The target was the immunity protein Imm1 from Kribbella solani.

Target sequence: MTFTISAYFGSDGYEMPVETEAGVSNFIAHLLAEAKKDADNNLAALYINERPKNERGLPDHEIRVGINPKLSAAALGFTDVDGSFYAQGKRDGDADVPYFSEGHDESFPPDSVVTVELIRKAIMEMLTTGKRATDVNWKSVY

Starting minibinder sequence: MKVKKVKIGKKIFYKIDFGEYVLLFNAKTGKIYIVNPKPYPGKIIWKSKDFAISVDEKGYFSFYEYNPKQDRFFPISPFRLKFLLEALAKE

This is the structural model for those sequences.
């Protein structure tokens, strides 16, 4: 893997390095465990550490990963200067699919339900390329 | 807007005074506590040219960052808002 990822999630604000295939699997397992323990903490933010920072020192992008075991749902989002995108997957009715991080919700569109395996593969690709994954059917929020 | 770092017990918070509302934002997790009266659903708590905070119709906080290339506010995680507030607090 050529790049590294910092993942942030959970009620204690875990910062988890994600640098290897085993690291990706470990992140997913910990996010799922947190989601089962606390339904209000099932959304993580991920950043590719080697990408440029903006003028305030913030990453030029944000990856969002949600795993909601009660709804049998998972979602993947990517935001950068070009837009806000989500991975298109299975449609689950007409309602948005909710995910939460400590008093903040981020609902994804009804057609956003993907597999955890798709998310794992996407993160693996981004660790290799440092760019938004290409083996994902991205849809613009706008 | 004035952002002040405060310590309560072993936890560090950012205290943000918007006048009508005072927010206490856990510096590690991004969890938000309202120190003043509970905001009504649909209320815009704060909006500047850089970021916004609102309460949606369900009573949840929503956070947004301005994207100048798209000329739009895009949703962001509380972790990213925390980083933005930390940067603003240093200047």
């Amino acid at each position: 893997m050529t790049f590294t990822i910092s993942a942030y999630f959970g009620s204690d604000g875990y910062e988890m390095p994600v640098e290897t295939e085993a690291g990706v699997s470990n992140f997913i397992a910990h996010l799922l465990a947190e989601a089962k323990k606390d339904a209000d903490n099932n959304l993580a933010a991920l950043y590719i550490n080697e990408r440029p920072k903006n003028e305030r020192g913030l990453p030029d992008h944000e990856i969002r990963v949600g795993i909601n075991p009660k709804l049998s749902a998972a979602a993947l989002g990517f935001t950068d200067v070009d837009g806000s995108f989500y991975a298109q997957g299975k449609r689950d009715g007409d309602a948005d699919v909710p995910y939460f991080s400590e008093g903040h919700d981020e609902s994804f569109p009804p057609d956003s339900v993907v597999t955890v395996e798709l998310i794992r593969k996407a993160i693996m690709e981004m660790l290799t390329t440092g760019k938004r994954a290409t083996d994902v059917n991205w849809k613009s929020v706008y | 807007m004035k952002v002040k770092k405060v310590k309560i017990g072993k936890k560090i918070f950012y205290k943000i005074d918007f006048g009508e509302y005072v927010l206490l934002f856990n510096a590690k997790t991004g969890k938000i506590y309202i120190v003043n009266p509970k905001p009504y659903p649909g209320k815009i708590i704060w909006k500047s040219k850089d970021f916004a905070i609102s309460v949606d119709e369900k009573g949840y906080f929503s956070f947004y960052e301005y994207n100048p290339k798209q000329d739009r506010f895009f949703p962001i995680s509380p972790f990213r808002l925390k980083f933005l507030l930390e940067a603003l607090a240093k200047e």

All structures and binding changes described here were predicted by computation, not observed in experiments.

The first candidate carried Ser77→Asn, just ahead of the binder's helix, where serine hydrogen-bonded to the target's Glu62 through both backbone and side chain. The mutation was expected to reduce affinity sharply, so the starting design remained the reference. Asparagine kept only the side-chain bond, and binder contacts with the target's Phe100 and His104 disappeared. The larger residue probably fitted poorly against Glu62.

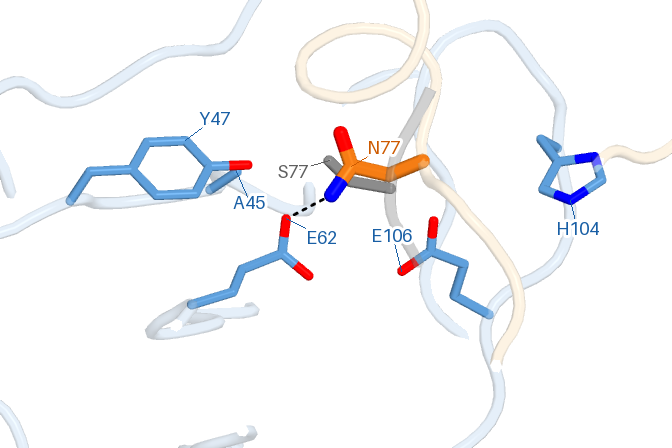
Ser77→Asn near the target's Glu62 and His104, with the old side chain gray, the new one orange and target residues blue. Only one of the repeated predictions is pictured each time, with dashes for its possible hydrogen bonds; the text goes by what most predictions agree on, which may be fewer bonds.

Phe83→Met changed a binder helix residue that lay against the target's Tyr8, Tyr47 and Leu58. Predicted affinity rose, and this candidate became the reference. Methionine retained those neighbors and also reached Pro59, suggesting that a flexible chain followed this hydrophobic surface better than a rigid ring.

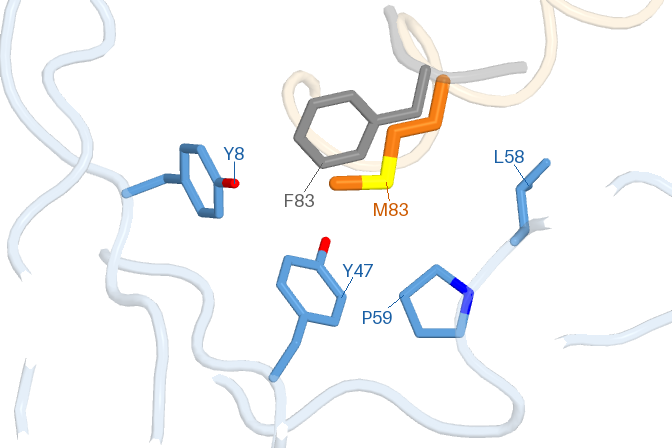
Phe83→Met among the target's Tyr8, Tyr47, Leu58 and Pro59.

Arg72→Val, Ser77→Thr and Glu91→Gln were tried together. The binder's Arg72 had rested on the target's Tyr142, Ser77 had bonded to Glu62, and Glu91 had formed a salt bridge with Arg56. A large loss of affinity was expected, and the set was dropped. Valine still touched Tyr142, and threonine kept the Glu62 bonds while meeting Ala45 and Arg64, but glutamine lost the salt bridge. Either crowding at position 77 or the missing charge could have mattered, though no single mutation could be blamed.

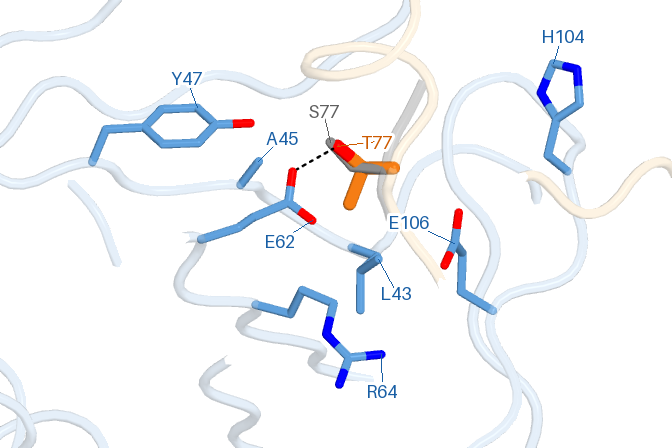
Ser77→Thr with the target's Ala45, Glu62 and Arg64.

At the start of the binder's helix, Pro78→Lys replaced a residue that touched the target's Ser101 and His104. This was expected to enhance affinity and was carried into the reference. Lysine stayed against Ser101 and hydrogen-bonded to the backbone of Gly10. Its length and positive charge probably suited this acidic region of the target's loops.

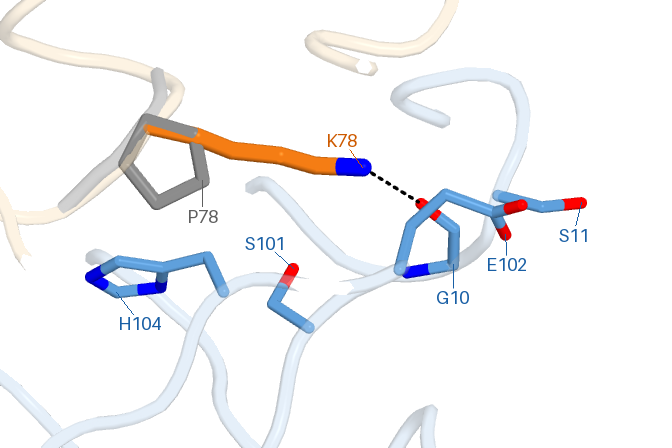
Pro78→Lys near the target's Gly10, Ser101 and Glu102.

Phe73→Tyr altered a binder strand residue with no lasting target contact. Predicted affinity hardly moved, and phenylalanine stayed. A hydrogen bond to the target's Tyr142 appeared, but it came from the binder's backbone, so the added hydroxyl seemed to contribute little.

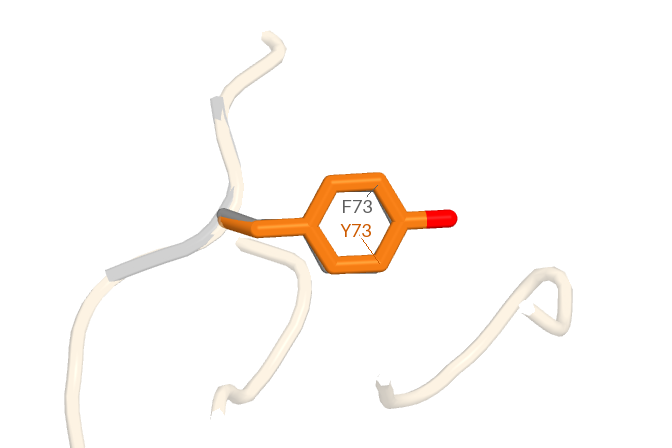
Phe73→Tyr, with no target residue close enough to draw.

The binder's loop residue Ile76 only grazed the target's Glu62, Arg64 and His104 before the mutation Ile76→Gln. The candidate was expected to lose much of its affinity and was set aside. Glutamine was similarly peripheral, yet the binder's Phe61 and Ser62 lost hydrogen bonds to Asp105, and Phe63 left His104. Isoleucine may have supported the binder's own packing and thereby positioned that strand.

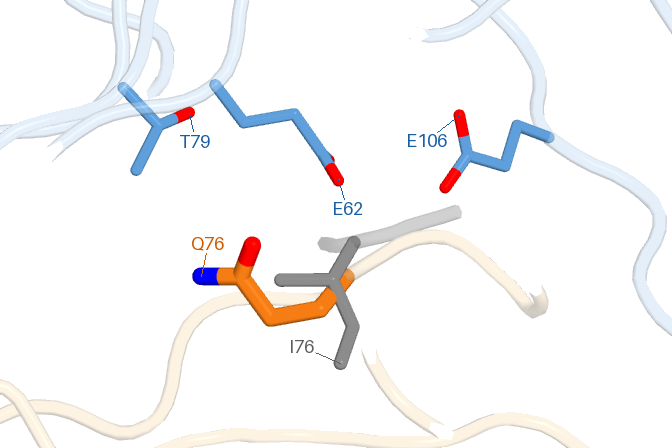
Ile76→Gln near the target's Glu62, Thr79 and Glu106.

Ala87→Gly removed a methyl group by which the binder's helix touched the target's Arg56. No real change in affinity was predicted, and the reference kept alanine. Glycine made no steady contact, so this small patch of packing appeared dispensable.

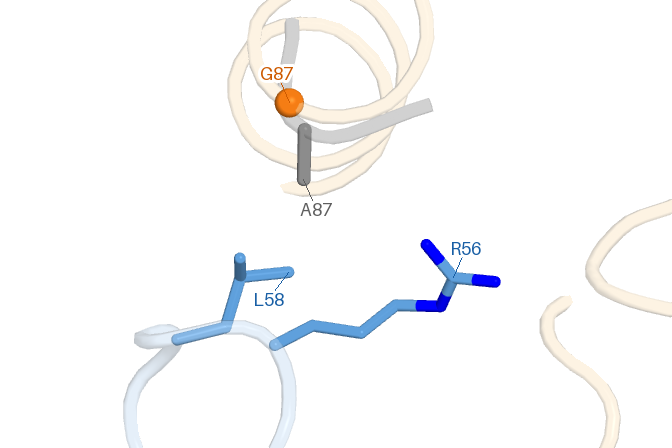
Ala87→Gly beside the target's Arg56 and Leu58.

Thr29→Phe placed a ring in a binder loop that had brushed the target's Ser11, Asp12 and Glu102. It was expected to reduce affinity greatly and was not retained. Phenylalanine found no firm packing, while the binder's Lys28 left Asp12 and Lys78 lost its bond to Gly10. A bulky hydrophobic group probably disturbed these polar loops.

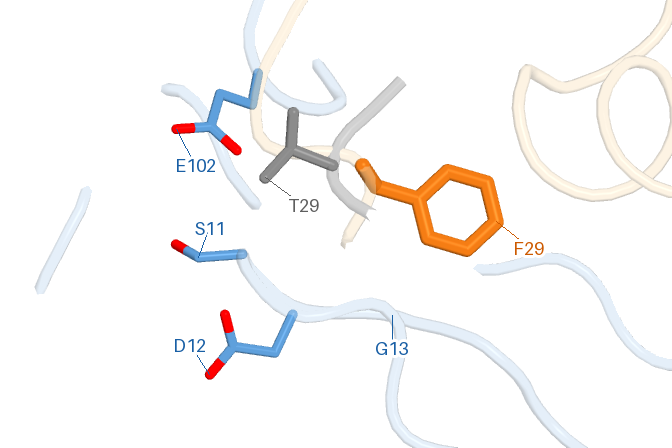
Thr29→Phe near the target's Ser11, Asp12, Gly13 and Glu102.

Thr29→Ser shortened the same lightly engaged binder residue. Expected affinity was about the same, leaving threonine in place. Serine merely skimmed the target's Ser11, consistent with a site that accepted small polar residues without needing much from them.

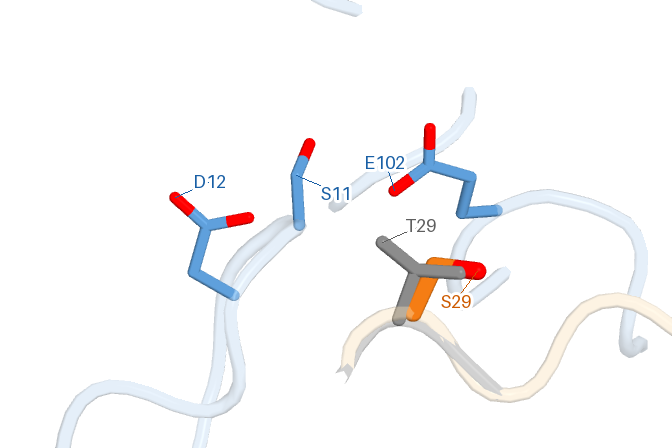
Thr29→Ser near the target's Ser11, Asp12 and Glu102.

Another candidate combined Phe18→Leu, Arg80→Tyr and Ala87→Lys. The binder's Phe18 had no steady target contact, and Ala87 touched Arg56. Arg80 lay against the target's Leu58 and Glu62, bonding to Tyr47 and the Pro59 backbone. Predicted affinity fell steeply, and the reference stood. Tyrosine kept both bonds, added one to Asn54 and packed against Tyr47, Leu58 and Pro59. Lysine lay against Gly57 and Leu58, the binder's Met83 lost Leu58, and Leu18 stayed off the interface. Lysine near the positive Arg56, or altered internal packing at position 18, might have been responsible, but these effects were not separated.

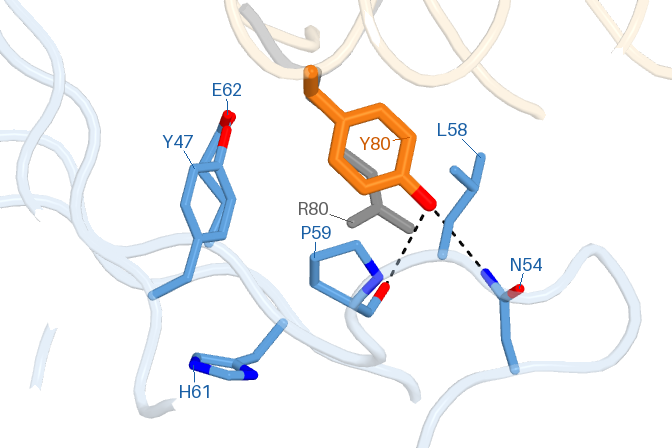
Arg80→Tyr among the target's Tyr47, Asn54, Leu58 and Pro59.

Phe79→Trp enlarged a binder helix residue seated on the target's Tyr8, Phe9, Gly13 and Ala45. Affinity was expected to hold level, so the mutation was not adopted. Tryptophan exchanged Gly13 for Leu43 and Ala44, while the binder's Lys78 traded its Gly10 bond for polar contacts with Ser101 and Glu102. The site seemed to accommodate either ring, with gains and losses balancing.

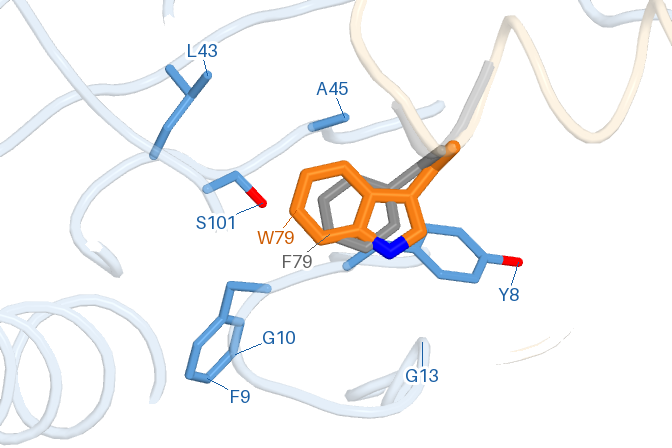
Phe79→Trp with the target's Tyr8, Phe9, Leu43 and Ala45.

Phe61→Pro fell in a binder strand, at a residue whose backbone paired with that of the target's Gly103 and Asp105. This was expected to reduce affinity, and phenylalanine was kept. Proline touched His104 and preserved the Asp105 bond but lost the one to Gly103. Its lack of an amide hydrogen was a likely cause.

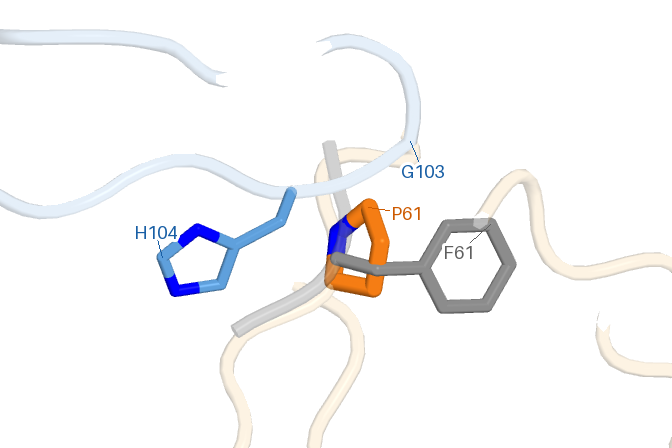
Phe61→Pro beside the target's Gly103 and His104.

Next door in the binder, Tyr60→Arg replaced a ring lying against the target's Phe100 and Gly103. The prediction was for essentially unchanged affinity, and the reference did not change. Arginine kept Phe100, formed a salt bridge with Asp40 and bonded to the Gly103 backbone. Those gains may have been offset by the hydrogen bonds that the binder's Phe61 and Ser62 lost.

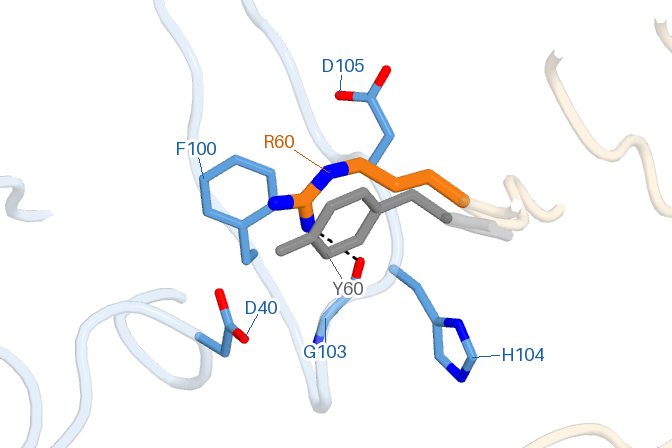
Tyr60→Arg near the target's Asp40, Phe100 and Gly103.

Lys69→Arg modified a binder loop residue that formed a salt bridge with the target's Asp82. Expected affinity stayed comparable, and lysine remained. Arginine preserved the bridge and added contact with Val81, so either positive side chain appeared adequate.

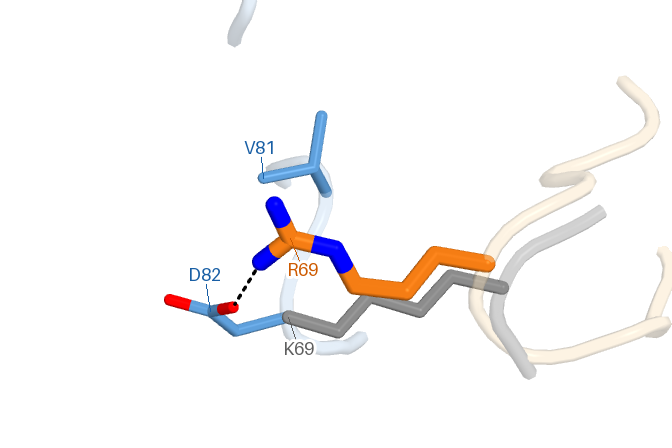
Lys69→Arg beside the target's Val81 and Asp82.

Leu84→Val trimmed a binder helix residue that packed against the target's Leu58. A severe drop in affinity was predicted, and the candidate was discarded. Valine scarcely reached Leu58, and the binder also lost its Ala87 contact with Arg56 and its Lys78 bond to Gly10. A shorter side chain, and one less favorable in helices, probably unsettled the whole helix.

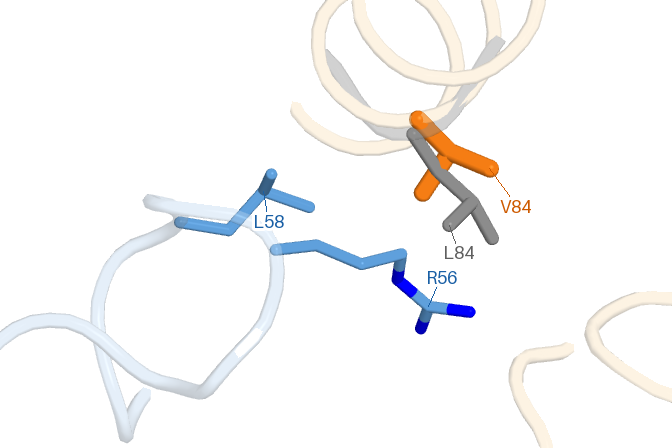
Leu84→Val near the target's Arg56 and Leu58.

In a binder loop, Asp50→Pro removed a salt-bridge partner of the target's Arg56. This had little effect on predicted affinity and was not taken forward. Proline and the binder's Leu88 both packed against Arg56, perhaps compensating for an exposed ion pair of modest value.

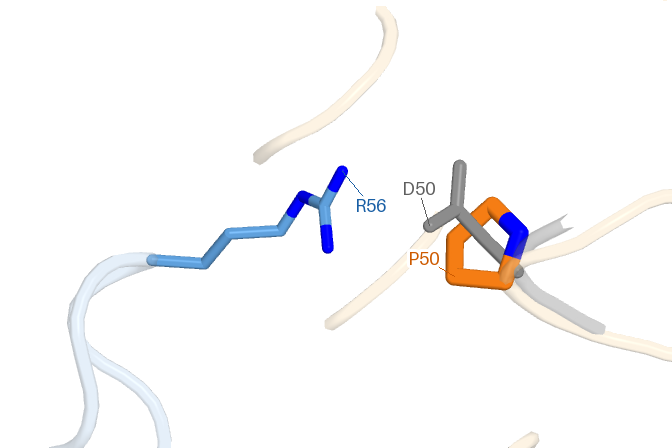
Asp50→Pro beside the target's Arg56.

Asp56→Asn, Tyr60→Asn and Arg80→Tyr made up the next candidate. The binder's Asp56 had sat near the like-charged target residue Asp105, Tyr60 against Phe100 and Gly103, and Arg80 among Tyr47, Leu58, Pro59 and Glu62. Together the mutations were expected to enhance affinity, and all three entered the reference. Asn56 removed the close pairing of negative charges, Asn60 bonded to the Gly103 backbone, and Tyr80 again packed against Tyr47, Leu58 and Pro59 and bonded to Asn54. Less repulsion and broader packing were both plausible reasons, although neither was isolated. Tyr80 was evidently compatible with an improved design, which cast more suspicion on its earlier companions, Leu18 and Lys87.

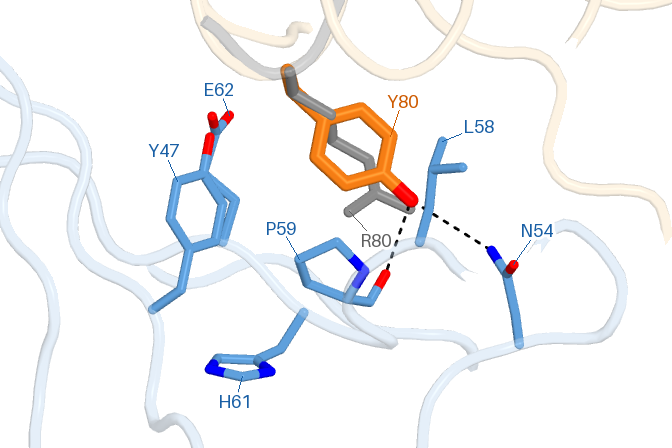
Arg80→Tyr with the target's Tyr47, Asn54, Leu58 and Pro59.

Asn56→Glu restored a negative charge at a binder strand position that was only just touching the target's Asp105. Affinity was expected to remain much the same, and asparagine was retained. Glutamate made no steady contact, perhaps because its longer chain could turn away from Asp105. A neutral residue was therefore apparently not essential.

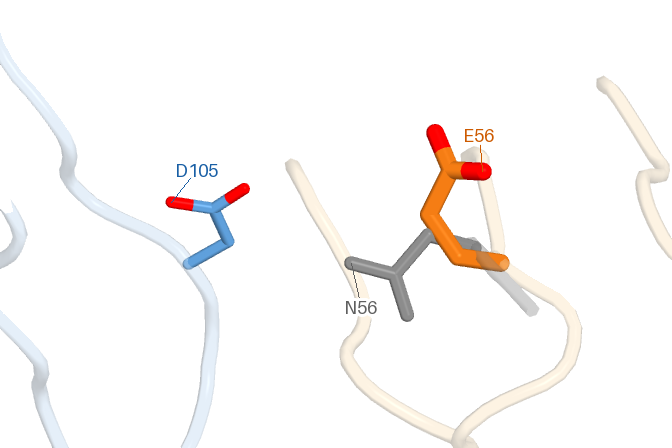
Asn56→Glu near the target's Asp105.

The best design overall carried Asp56→Asn, Tyr60→Asn, Pro78→Lys, Arg80→Tyr and Phe83→Met. Its interface was modelled with confidence, and it was expected to bind far more strongly than the starting design.

Final sequence: MKVKKVKIGKKIFYKIDFGEYVLLFNAKTGKIYIVNPKPYPGKIIWKSKDFAISVNEKGNFSFYEYNPKQDRFFPISKFYLKMLLEALAKE

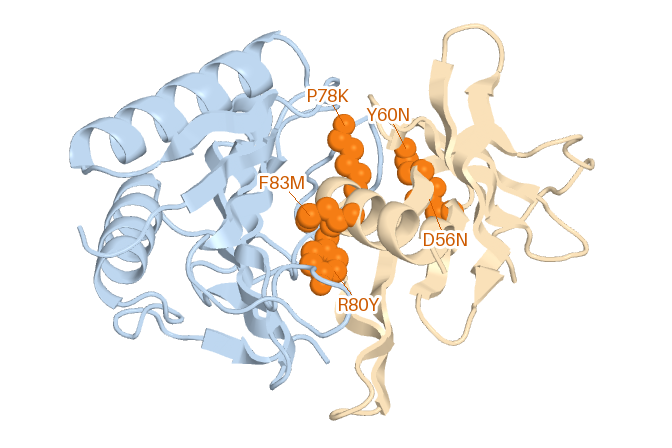
The final complex, with the target pale blue, the binder pale orange and side chains differing from the start as orange spheres.

The predictions favored a binder helix covering the target's Tyr8, Phe9, Ala45, Tyr47, Leu58 and Pro59, with an aromatic residue at binder position 79, methionine at 83 and leucine at 84. Tyrosine at 80 fitted that surface, though it was only tried in combinations. Ahead of the helix, they favored isoleucine at 76, serine at 77 to engage the target's Glu62, and lysine at 78 to reach the loops around Gly10 and Ser101. The binder strand around position 61 was best left able to pair with the target's backbone near Asp105. On the other flank, the models kept the binder's Phe74 against the target's Thr79 and Tyr142, and accepted lysine or arginine at 69 opposite Asp82. They argued against a bulky ring at binder position 29, proline at 61, glutamine at 76, enlarging 77 and shortening 84.